# Mutational analysis of a minibinder against a Lactobacillaceae chemotaxis protein

The target is a chemotaxis protein from Lactobacillaceae, or possibly a single domain of it. Its site is a largely helical surface bearing nonpolar, polar and acidic side chains.

Target sequence: MAKFNPKQAQIYIQTLQNVLTNTEETAERVTPFFTKLDDAKQADKVSEIPTAEFAEIKAEFEDTVASYKQNADQLNAASAPIRLLGIHKSLTSAYQKYAEATALMADAVVVTSHTIDNDKYEKSESDQAIYLEKIHAAVSKIMTTSM

Starting design, a 94-residue minibinder: NPYARLLITYISLALGDIPRIRRRSNGIAAIERIIRILERAIRVIEAFLRRADANGDDDDDDDIAIIRYLLRILQMLLAFYRRRRRRAEEEERV

Predicted structure:
């Protein structure tokens, strides 16, 4: 018989709750900064963003990356129940790649030249979409398997 | 109920993706991504509610009531985007 540890399962679900809550709150906090940047980029008006605001956008992106990396570390340290081990590894991998994709967006904002690196910007957006979807798929599978 | 709170948080996070997708496109591919988000969320809710019913969990639980309300909202959104997909497919035929 497989060993079941209800305390381990409870702690694991609490860890997922913490990570998802932080993910949502971080996304809410950064969204207006990304929207300002993206609106300007689409209108070809990045040069019209004052330098102080451009630097603030980059700093907010870097804070977001730090928050997601802390979440990735929590997932990597988590003790998943044995039934969830494979799904949990998939979640952790996808989350790490998502965090790396957001780091690439922060790198795309070049304050010293007041420019956006378009290749990094586009790759970051593509990767964020891919790995966020994988995070959602893994979490949904964890919930349906655990419930 | 820790699973109920986790589910509510998951749904909130998934729904937050819809504005991001809409920002880029209203084409068929974007509509299909939104439909997949909604269908996945509904499936998880339905699985949760089936287990809550089997365990005798009470509808008086505030979290379960919230989840049933979210289910109705998600079903309405899914119907809306399925109509948008049909309309977009018809426009491409012309």
């Amino acid at each position: 018989m497989a060993k079941f540890n209800p305390k381990q399962a409870q702690i694991y679900i609490q860890t997922l709750q913490n990570v998802l809550t932080n993910t949502e709150e971080t996304a809410e906090r950064v969204t207006p900064f990304f929207t300002k940047l993206d609106d300007a980029k689409q209108a070809d008006k990045v040069s019209e963003i004052p330098t102080a605001e451009f630097a603030e956008i980059k700093a907010e992106f870097e804070d977001t990356v730090a928050s997601y990396k802390q979440n990735a570390d929590q997932l990597n340290a988590a003790s998943a129940p044995i039934r969830l081990l494979g799904i949990h590894k998939s979640l952790t991998s996808a989350y790490q790649k998502y965090a790396e994709a957001t780091a690439l967006m922060a790198d795309a904002v070049v304050v010293t030249s007041h420019t956006i690196d378009n290749d990094k910007y586009e790759k970051s957006e593509s990767d964020q979409a891919i790995y966020l979807e994988k995070i959602h798929a893994a979490v949904s599978k964890i919930m349906t398997t655990s419930m | 109920n820790p699973y109920a709170r986790l589910l509510i948080t998951y749904i909130s996070l998934a729904l937050g993706d819809i504005p991001r997708i809409r920002r880029r496109s209203n084409g068929i591919a974007a509509i299909e991504r939104i439909i997949r988000i909604l269908e996945r969320a509904i499936r998880v809710i339905e699985a949760f509610l089936r287990r809550a019913d089997a365990n005798g969990d009470d509808d008086d639980d505030d979290d379960i009531a919230i989840i049933r309300y979210l289910l109705r909202i998600l079903q309405m959104l899914l119907a809306f985007y399925r109509r948008r997909r049909r309309r977009a497919e018809e426009e491409e035929r012309v």

The binder's first helix initially runs from a nonpolar region of the target around Ile13, Leu20 and Met143, past His136, to the acidic Asp38, Asp39 and Glu125. Its second helix lies against target Ser140, Thr144 and Met147. All structures and binding effects described here are predicted by computation, and none is measured in the laboratory.

## 1. Y10N/S12T

The Y10N/S12T form of the binder is predicted to grip the target about as tightly as the starting design. Binder Tyr10 rests against target His136, Val139 and Met143, whereas Asn10 finds no lasting partner. Binder Ser12 hydrogen-bonds to target Glu24, while Thr12 only grazes target Ser140 in a different binding arrangement. The contacts do not explain why these losses cost so little. The starting design remains the running best.

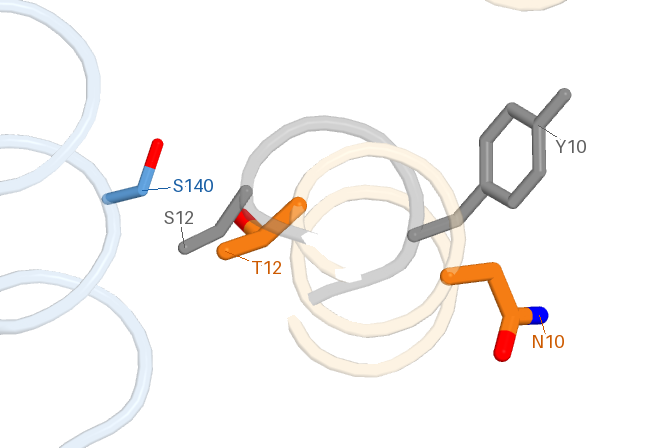
Y10N/S12T near target Ser140, with the previous binder superposed on the variant, old side chains in gray, new ones in orange and target residues in blue. Each close-up shows one of several predicted models, with close polar atoms joined by dashes; the text follows the consensus of the predictions, so the two can differ.

## 2. S12F/A14Y/D17A/R20Q

Predicted binding of the target after S12F/A14Y/D17A/R20Q deteriorates sharply. In the running best, binder Ser12, Asp17 and Arg20 hydrogen-bond to target Glu24, His136 and Gln128, respectively, and binder Ala14 just reaches His136. The variant cannot be placed reliably on the target, so its contacts are unknown. Lost hydrogen bonds and crowding by the new aromatic rings are both plausible causes, and the mutations are dropped.

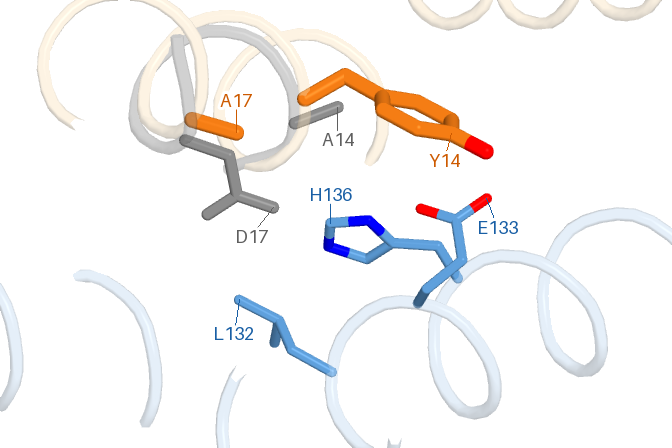
A14Y and D17A with target Leu132, Glu133 and His136.

## 3. T9A/R36G

With T9A/R36G, the modelled association with the target seems to improve. Binder Thr9 hydrogen-bonds to target Gln17 and leans on Leu20, while Ala9 only brushes these residues and Thr21. Position 36, in the binder's second helix, has no stable contact before or after.

Elsewhere, binder Arg20 gains a salt bridge to target Glu24, and binder Arg24 meets target Phe34. Against this, binder Asp17 approaches the like-charged Glu24, binder Leu6 and Ser12 lose their hydrogen bonds to the target, and Leu6 leaves target Leu20. A smaller residue at position 9 may let the helix settle differently, but neither mutation is tested alone. This variant becomes the running best.

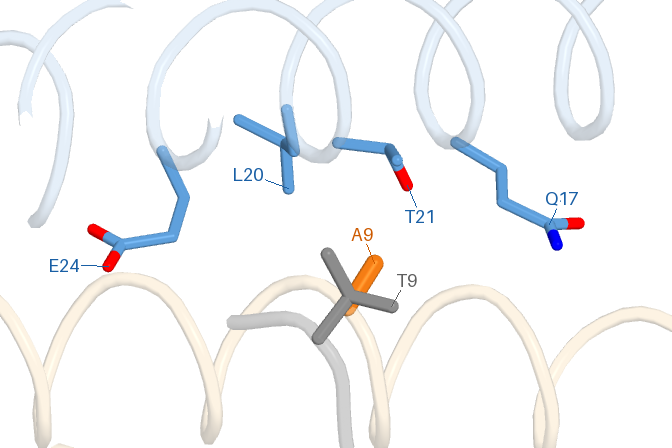
T9A with target Gln17, Leu20, Thr21 and Glu24.

## 4. R33V/A47V

Introduced into the binder, R33V/A47V gives an improved predicted affinity. Both positions lie in the second helix, where Arg33 and Ala47 barely reach target Ala129 and Met147, respectively. Binder Val33 now sits against target Glu133, and binder Val47 against Met147.

Binder Tyr3 also gains a hydrogen bond to the backbone of target Ser146, and binder Ile37 meets target His136, although binder Arg24 loses its salt bridge to target Asp38. Closer nonpolar packing along the second helix may account for the gain. Both mutations are carried forward.

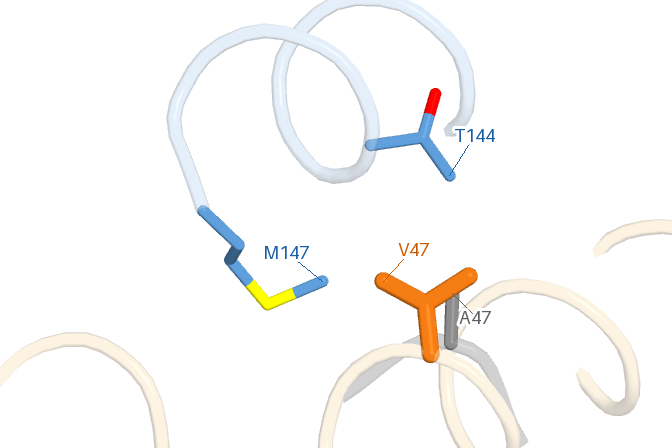
A47V with target Thr144 and Met147.

## 5. L7A/V44A

For the L7A/V44A variant, the computed strength of binding shrinks greatly. Binder Leu7 and Val44 both touch target Met143, and Val44 also covers target Ser140 and Thr144. Neither alanine holds a contact, and the binder docks differently. In this sequence background, trimming both side chains may leave too little nonpolar surface around Met143. The running best is unchanged.

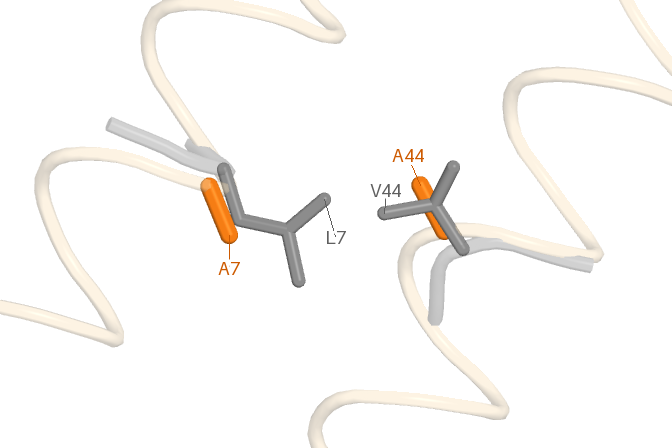
L7A/V44A, with the previous binder superposed on the variant.

## 6. R5K/Y10L/R40S/V44A

There is reason to expect that R5K/Y10L/R40S/V44A makes binding to the target stronger. Binder Leu10 keeps the tyrosine's packing against target His136, Val139 and Ser140, gives up Met143 and a hydrogen bond to the His136 backbone, and reaches Leu20. At binder position 40, serine forfeits a salt bridge to target Glu133 but lies against His136 and makes a backbone hydrogen bond to Ser140. Binder Ala44 retains only target Ser140, and binder Lys5, like the arginine, skims target Gln17.

Binder Leu6 also regains target Leu20. Smaller side chains may together seat the helices better, though no single mutation can be credited. V44A also appears in variant 5, so its effect is either outweighed here or dependent on its neighbors. All four mutations enter the running best.

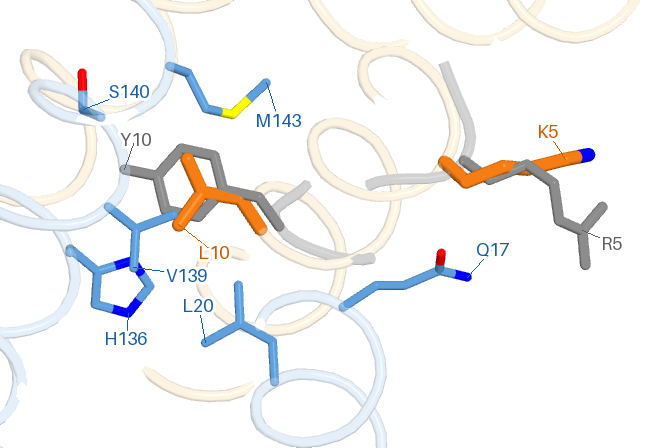
Y10L and R5K with target Gln17, Leu20, His136, Val139, Ser140 and Met143.

## 7. L6I/L7K

The L6I/L7K form of the binder is predicted to grip the target far less tightly. Binder Leu6 nestles among target Ile13, Leu16, Gln17, Leu20 and Met143, with binder Leu7 also on Met143. Neither replacement keeps a stable contact, and the binder adopts another orientation. Isoleucine branches nearer the backbone and may fit poorly, while lysine brings charge to a nonpolar patch. Neither is retained.

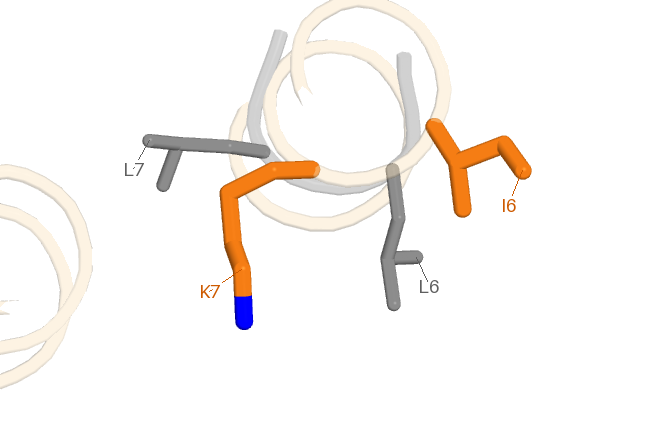
L6I/L7K, with the previous binder overlaid on the variant.

## 8. Y3L/L13T/R23L/V33M

Modelled binding after Y3L/L13T/R23L/V33M deteriorates severely. Binder Tyr3 lies against target Ile13 and Met147 and hydrogen-bonds to Ser146, while binder Leu13 spans target Thr23, Glu24 and His136. Binder Arg23 forms salt bridges with target Asp38 and Asp39, and binder Val33 touches target Ala129. In the variant, the binder shifts and none of these positions stays engaged. The losses run the length of the interface and cannot be apportioned, and the variant is discarded.

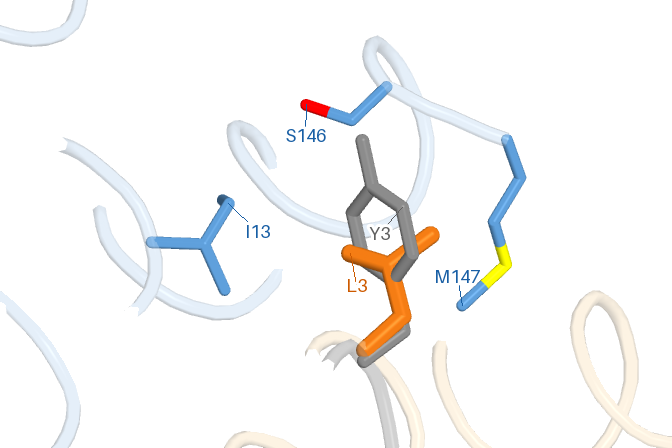
Y3L with target Ile13, Ser146 and Met147.

## 9. R43T/I73E

With R43T/I73E, the predicted association seems to hold. Binder position 43 only grazes target Ser140 and Thr144 as either arginine or threonine, and position 73, in the third helix, has no persistent target contact in either form. Their peripheral location probably explains the tolerance. The running best stays as it is.

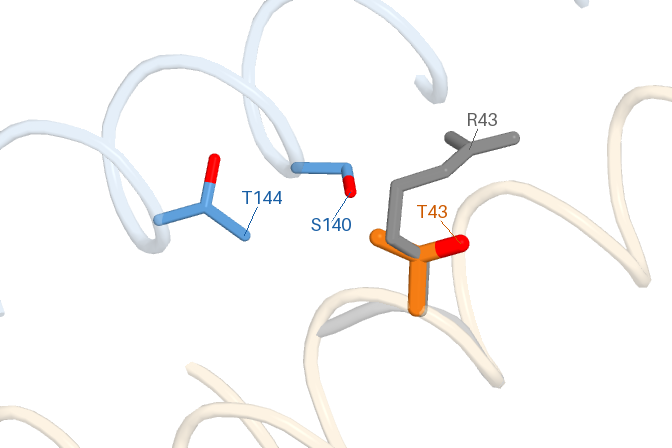
R43T with target Ser140 and Thr144.

## 10. S12T/A65V

Introduced into the binder, S12T/A65V gives a computed affinity that is essentially conserved. Binder Thr12 keeps a hydroxyl group and, like Ser12, makes only marginal contact with target Glu24. Position 65, in the binder's third helix, engages the target neither before nor after. The mutations are not carried forward.

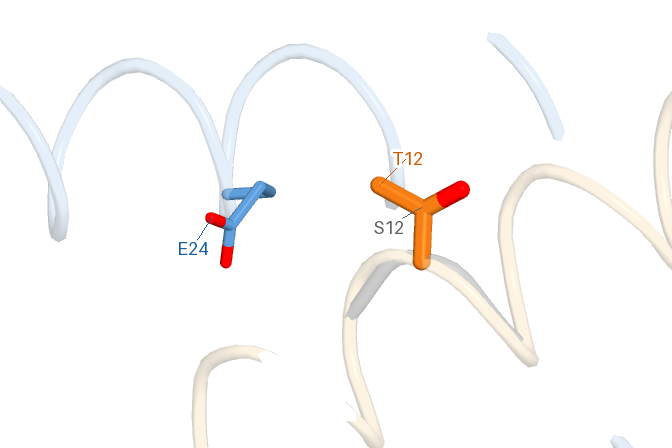
S12T with target Glu24.

## 11. L13A/R24Y

For the L13A/R24Y variant, the predicted strength of binding shrinks steeply. Binder Ala13 loses the leucine's packing against target Thr23, Glu24 and His136. Binder Tyr24 keeps neither the arginine's contacts with target Phe34 and Glu125 nor its hydrogen bond to Gln128. The binder shifts, and its Arg20 loses the salt bridge to target Glu24. A central packing gap, reduced positive charge beside an acidic surface, or both may be responsible. The running best stands.

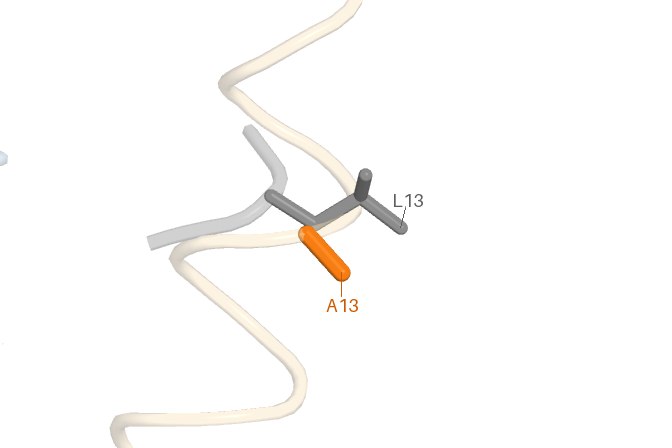
L13A, with the previous binder superposed on the variant.

## 12. R20H/I21M/R24Y/S40W

There is reason to expect that R20H/I21M/R24Y/S40W makes binding much weaker. In the running best, binder Arg20 pairs with target Glu24, while binder Ile21, Arg24 and Ser40 rest on target Ala129, Phe34 and His136, respectively. No dependable model of the new complex emerges. Removing both arginines probably reduces charge complementarity, and tryptophan may be too bulky for position 40. The variant is set aside.

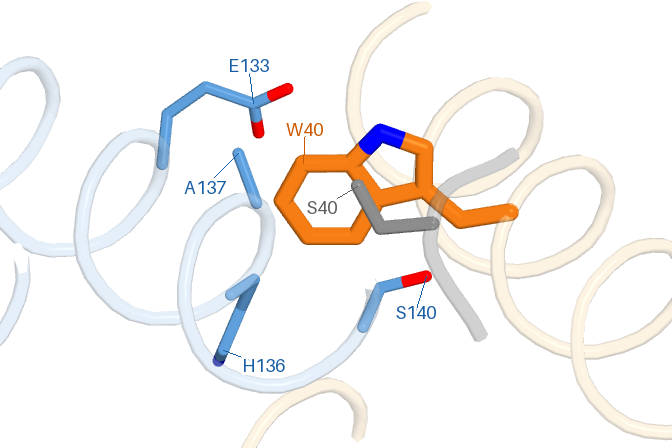
S40W with target Glu133, His136, Ala137 and Ser140.

## 13. V33R/S40L

The V33R/S40L form of the binder is predicted to grip the target less tightly. Both positions keep their contacts, with binder Arg33 adding a salt bridge to target Glu133 and binder Leu40 also reaching target Ala137. However, binder Ile37 parts from Glu133, and binder Ala44 from target Ser140. The larger side chains may prop the second helix away from the target, offsetting their local gains. Neither mutation is kept.

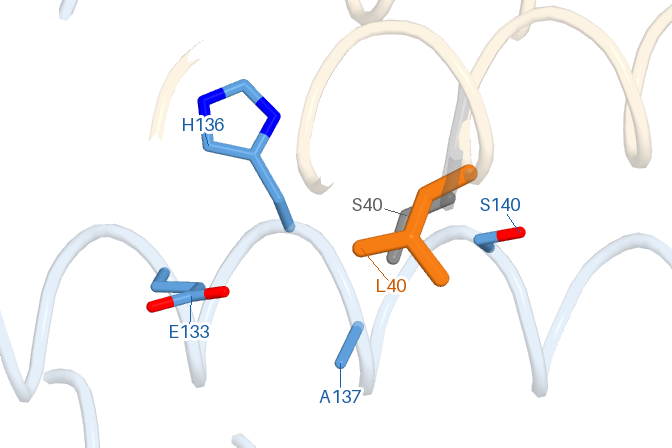
S40L with target Glu133, His136, Ala137 and Ser140.

## 14. L7A/R43T

Computed binding after L7A/R43T remains comparable. Binder Ala7 scarcely reaches target Met143, and binder position 43 stays marginal to target Ser140 and Thr144. Binder Leu10 loses Ser140, but binder Pro2, Lys5 and Ala44 pick up target Ile13, Gln17 and Met143, respectively, which may compensate. Alanines at binder positions 7 and 44 are thus tolerated here, unlike in variant 5, suggesting that their cost depends on the surrounding residues. The running best is unchanged.

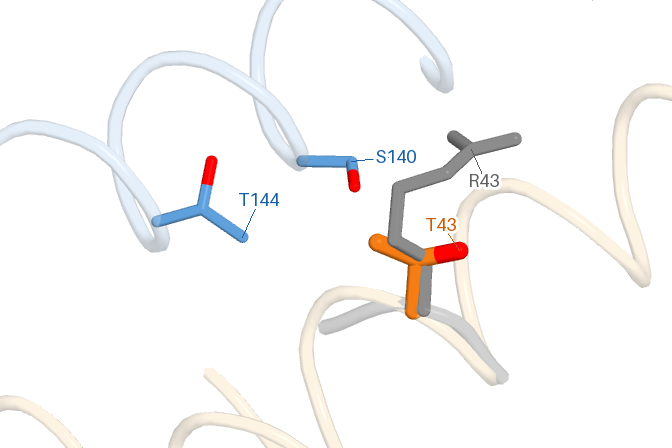
R43T beside target Ser140 and Thr144.

## 15. S12T/D60N

With S12T/D60N, the modelled association seems to hold. Binder position 12 again only brushes target Glu24, consistent with variant 10. D60N removes a charge from a binder loop position that has no stable target contact as either residue. Neither mutation is adopted.

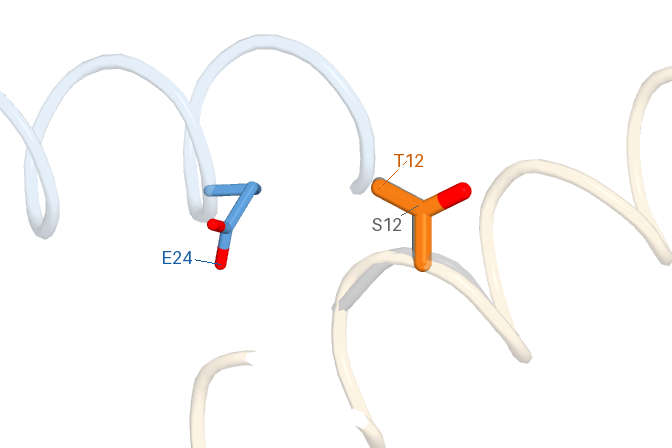
S12T beside target Glu24.

## 16. L6R/A14P/R24H/I37T

Introduced into the binder, L6R/A14P/R24H/I37T gives a predicted affinity that is severely compromised. The binder docks differently, and none of the new residues holds a contact. Lost are the packing of binder Leu6 around target Leu16 and Leu20, of binder Arg24 on target Phe34 and Glu125, and of binder Ile37 on target Glu133 and His136. Arginine probably suits the nonpolar patch poorly, and proline at position 14 may distort the first helix, but the effects cannot be separated. The variant is not retained.

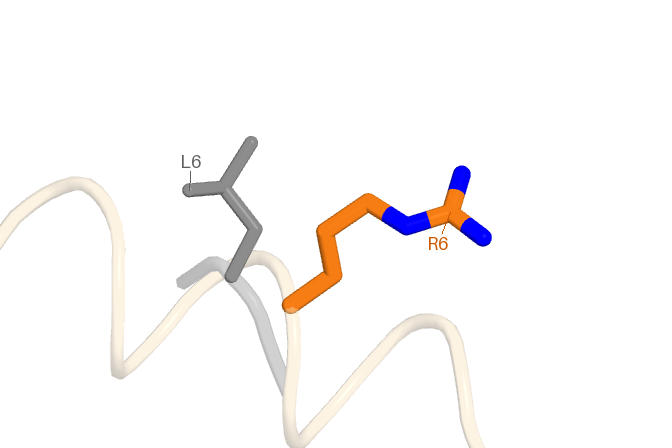
L6R, with the previous binder overlaid on the variant.

## Final design and target preferences

The best design overall is variant 6, which carries R5K/T9A/Y10L/R33V/R36G/R40S/V44A/A47V. It is predicted to bind far better than the starting design, and its interface is modelled with confidence.

Final sequence: NPYAKLLIALISLALGDIPRIRRRSNGIAAIEVIIGILESAIRAIEVFLRRADANGDDDDDDDIAIIRYLLRILQMLLAFYRRRRRRAEEEERV

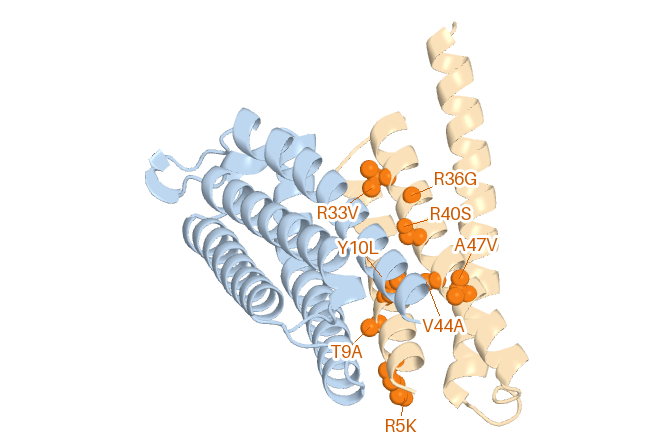
The final complex, with the target in pale blue, the binder in pale orange and side chains that differ from the start as orange spheres.

The predictions favor a nonpolar stripe along the binder's first helix. Binder Tyr3 and Leu6 cover the patch around target Ile13, with Tyr3 also hydrogen-bonding to target Ser146, and binder Leu10 and Leu13 continue the stripe to target His136. Farther along, positive charge appears preferred, with binder Arg20, Arg23 and Arg24 facing target Glu24, Asp38, Asp39 and Glu125.

On the second helix, the predictions favor small residues at binder positions 40 and 44, opposite target Ser140. These are flanked by nonpolar Val33 and Ile37 on one side and by Val47 and Phe48, against target Met147, on the other. Binder positions 43, 60, 65 and 73 tolerate the substitutions tried, as do position 12 with threonine and, in the final background, position 7 with alanine.

Because every variant combines mutations, these preferences are inferences. They argue against placing charge at binder positions 6 and 7, shortening Leu13, putting proline in the first helix, removing the arginines that face the acidic surface, or enlarging positions 33 and 40 together.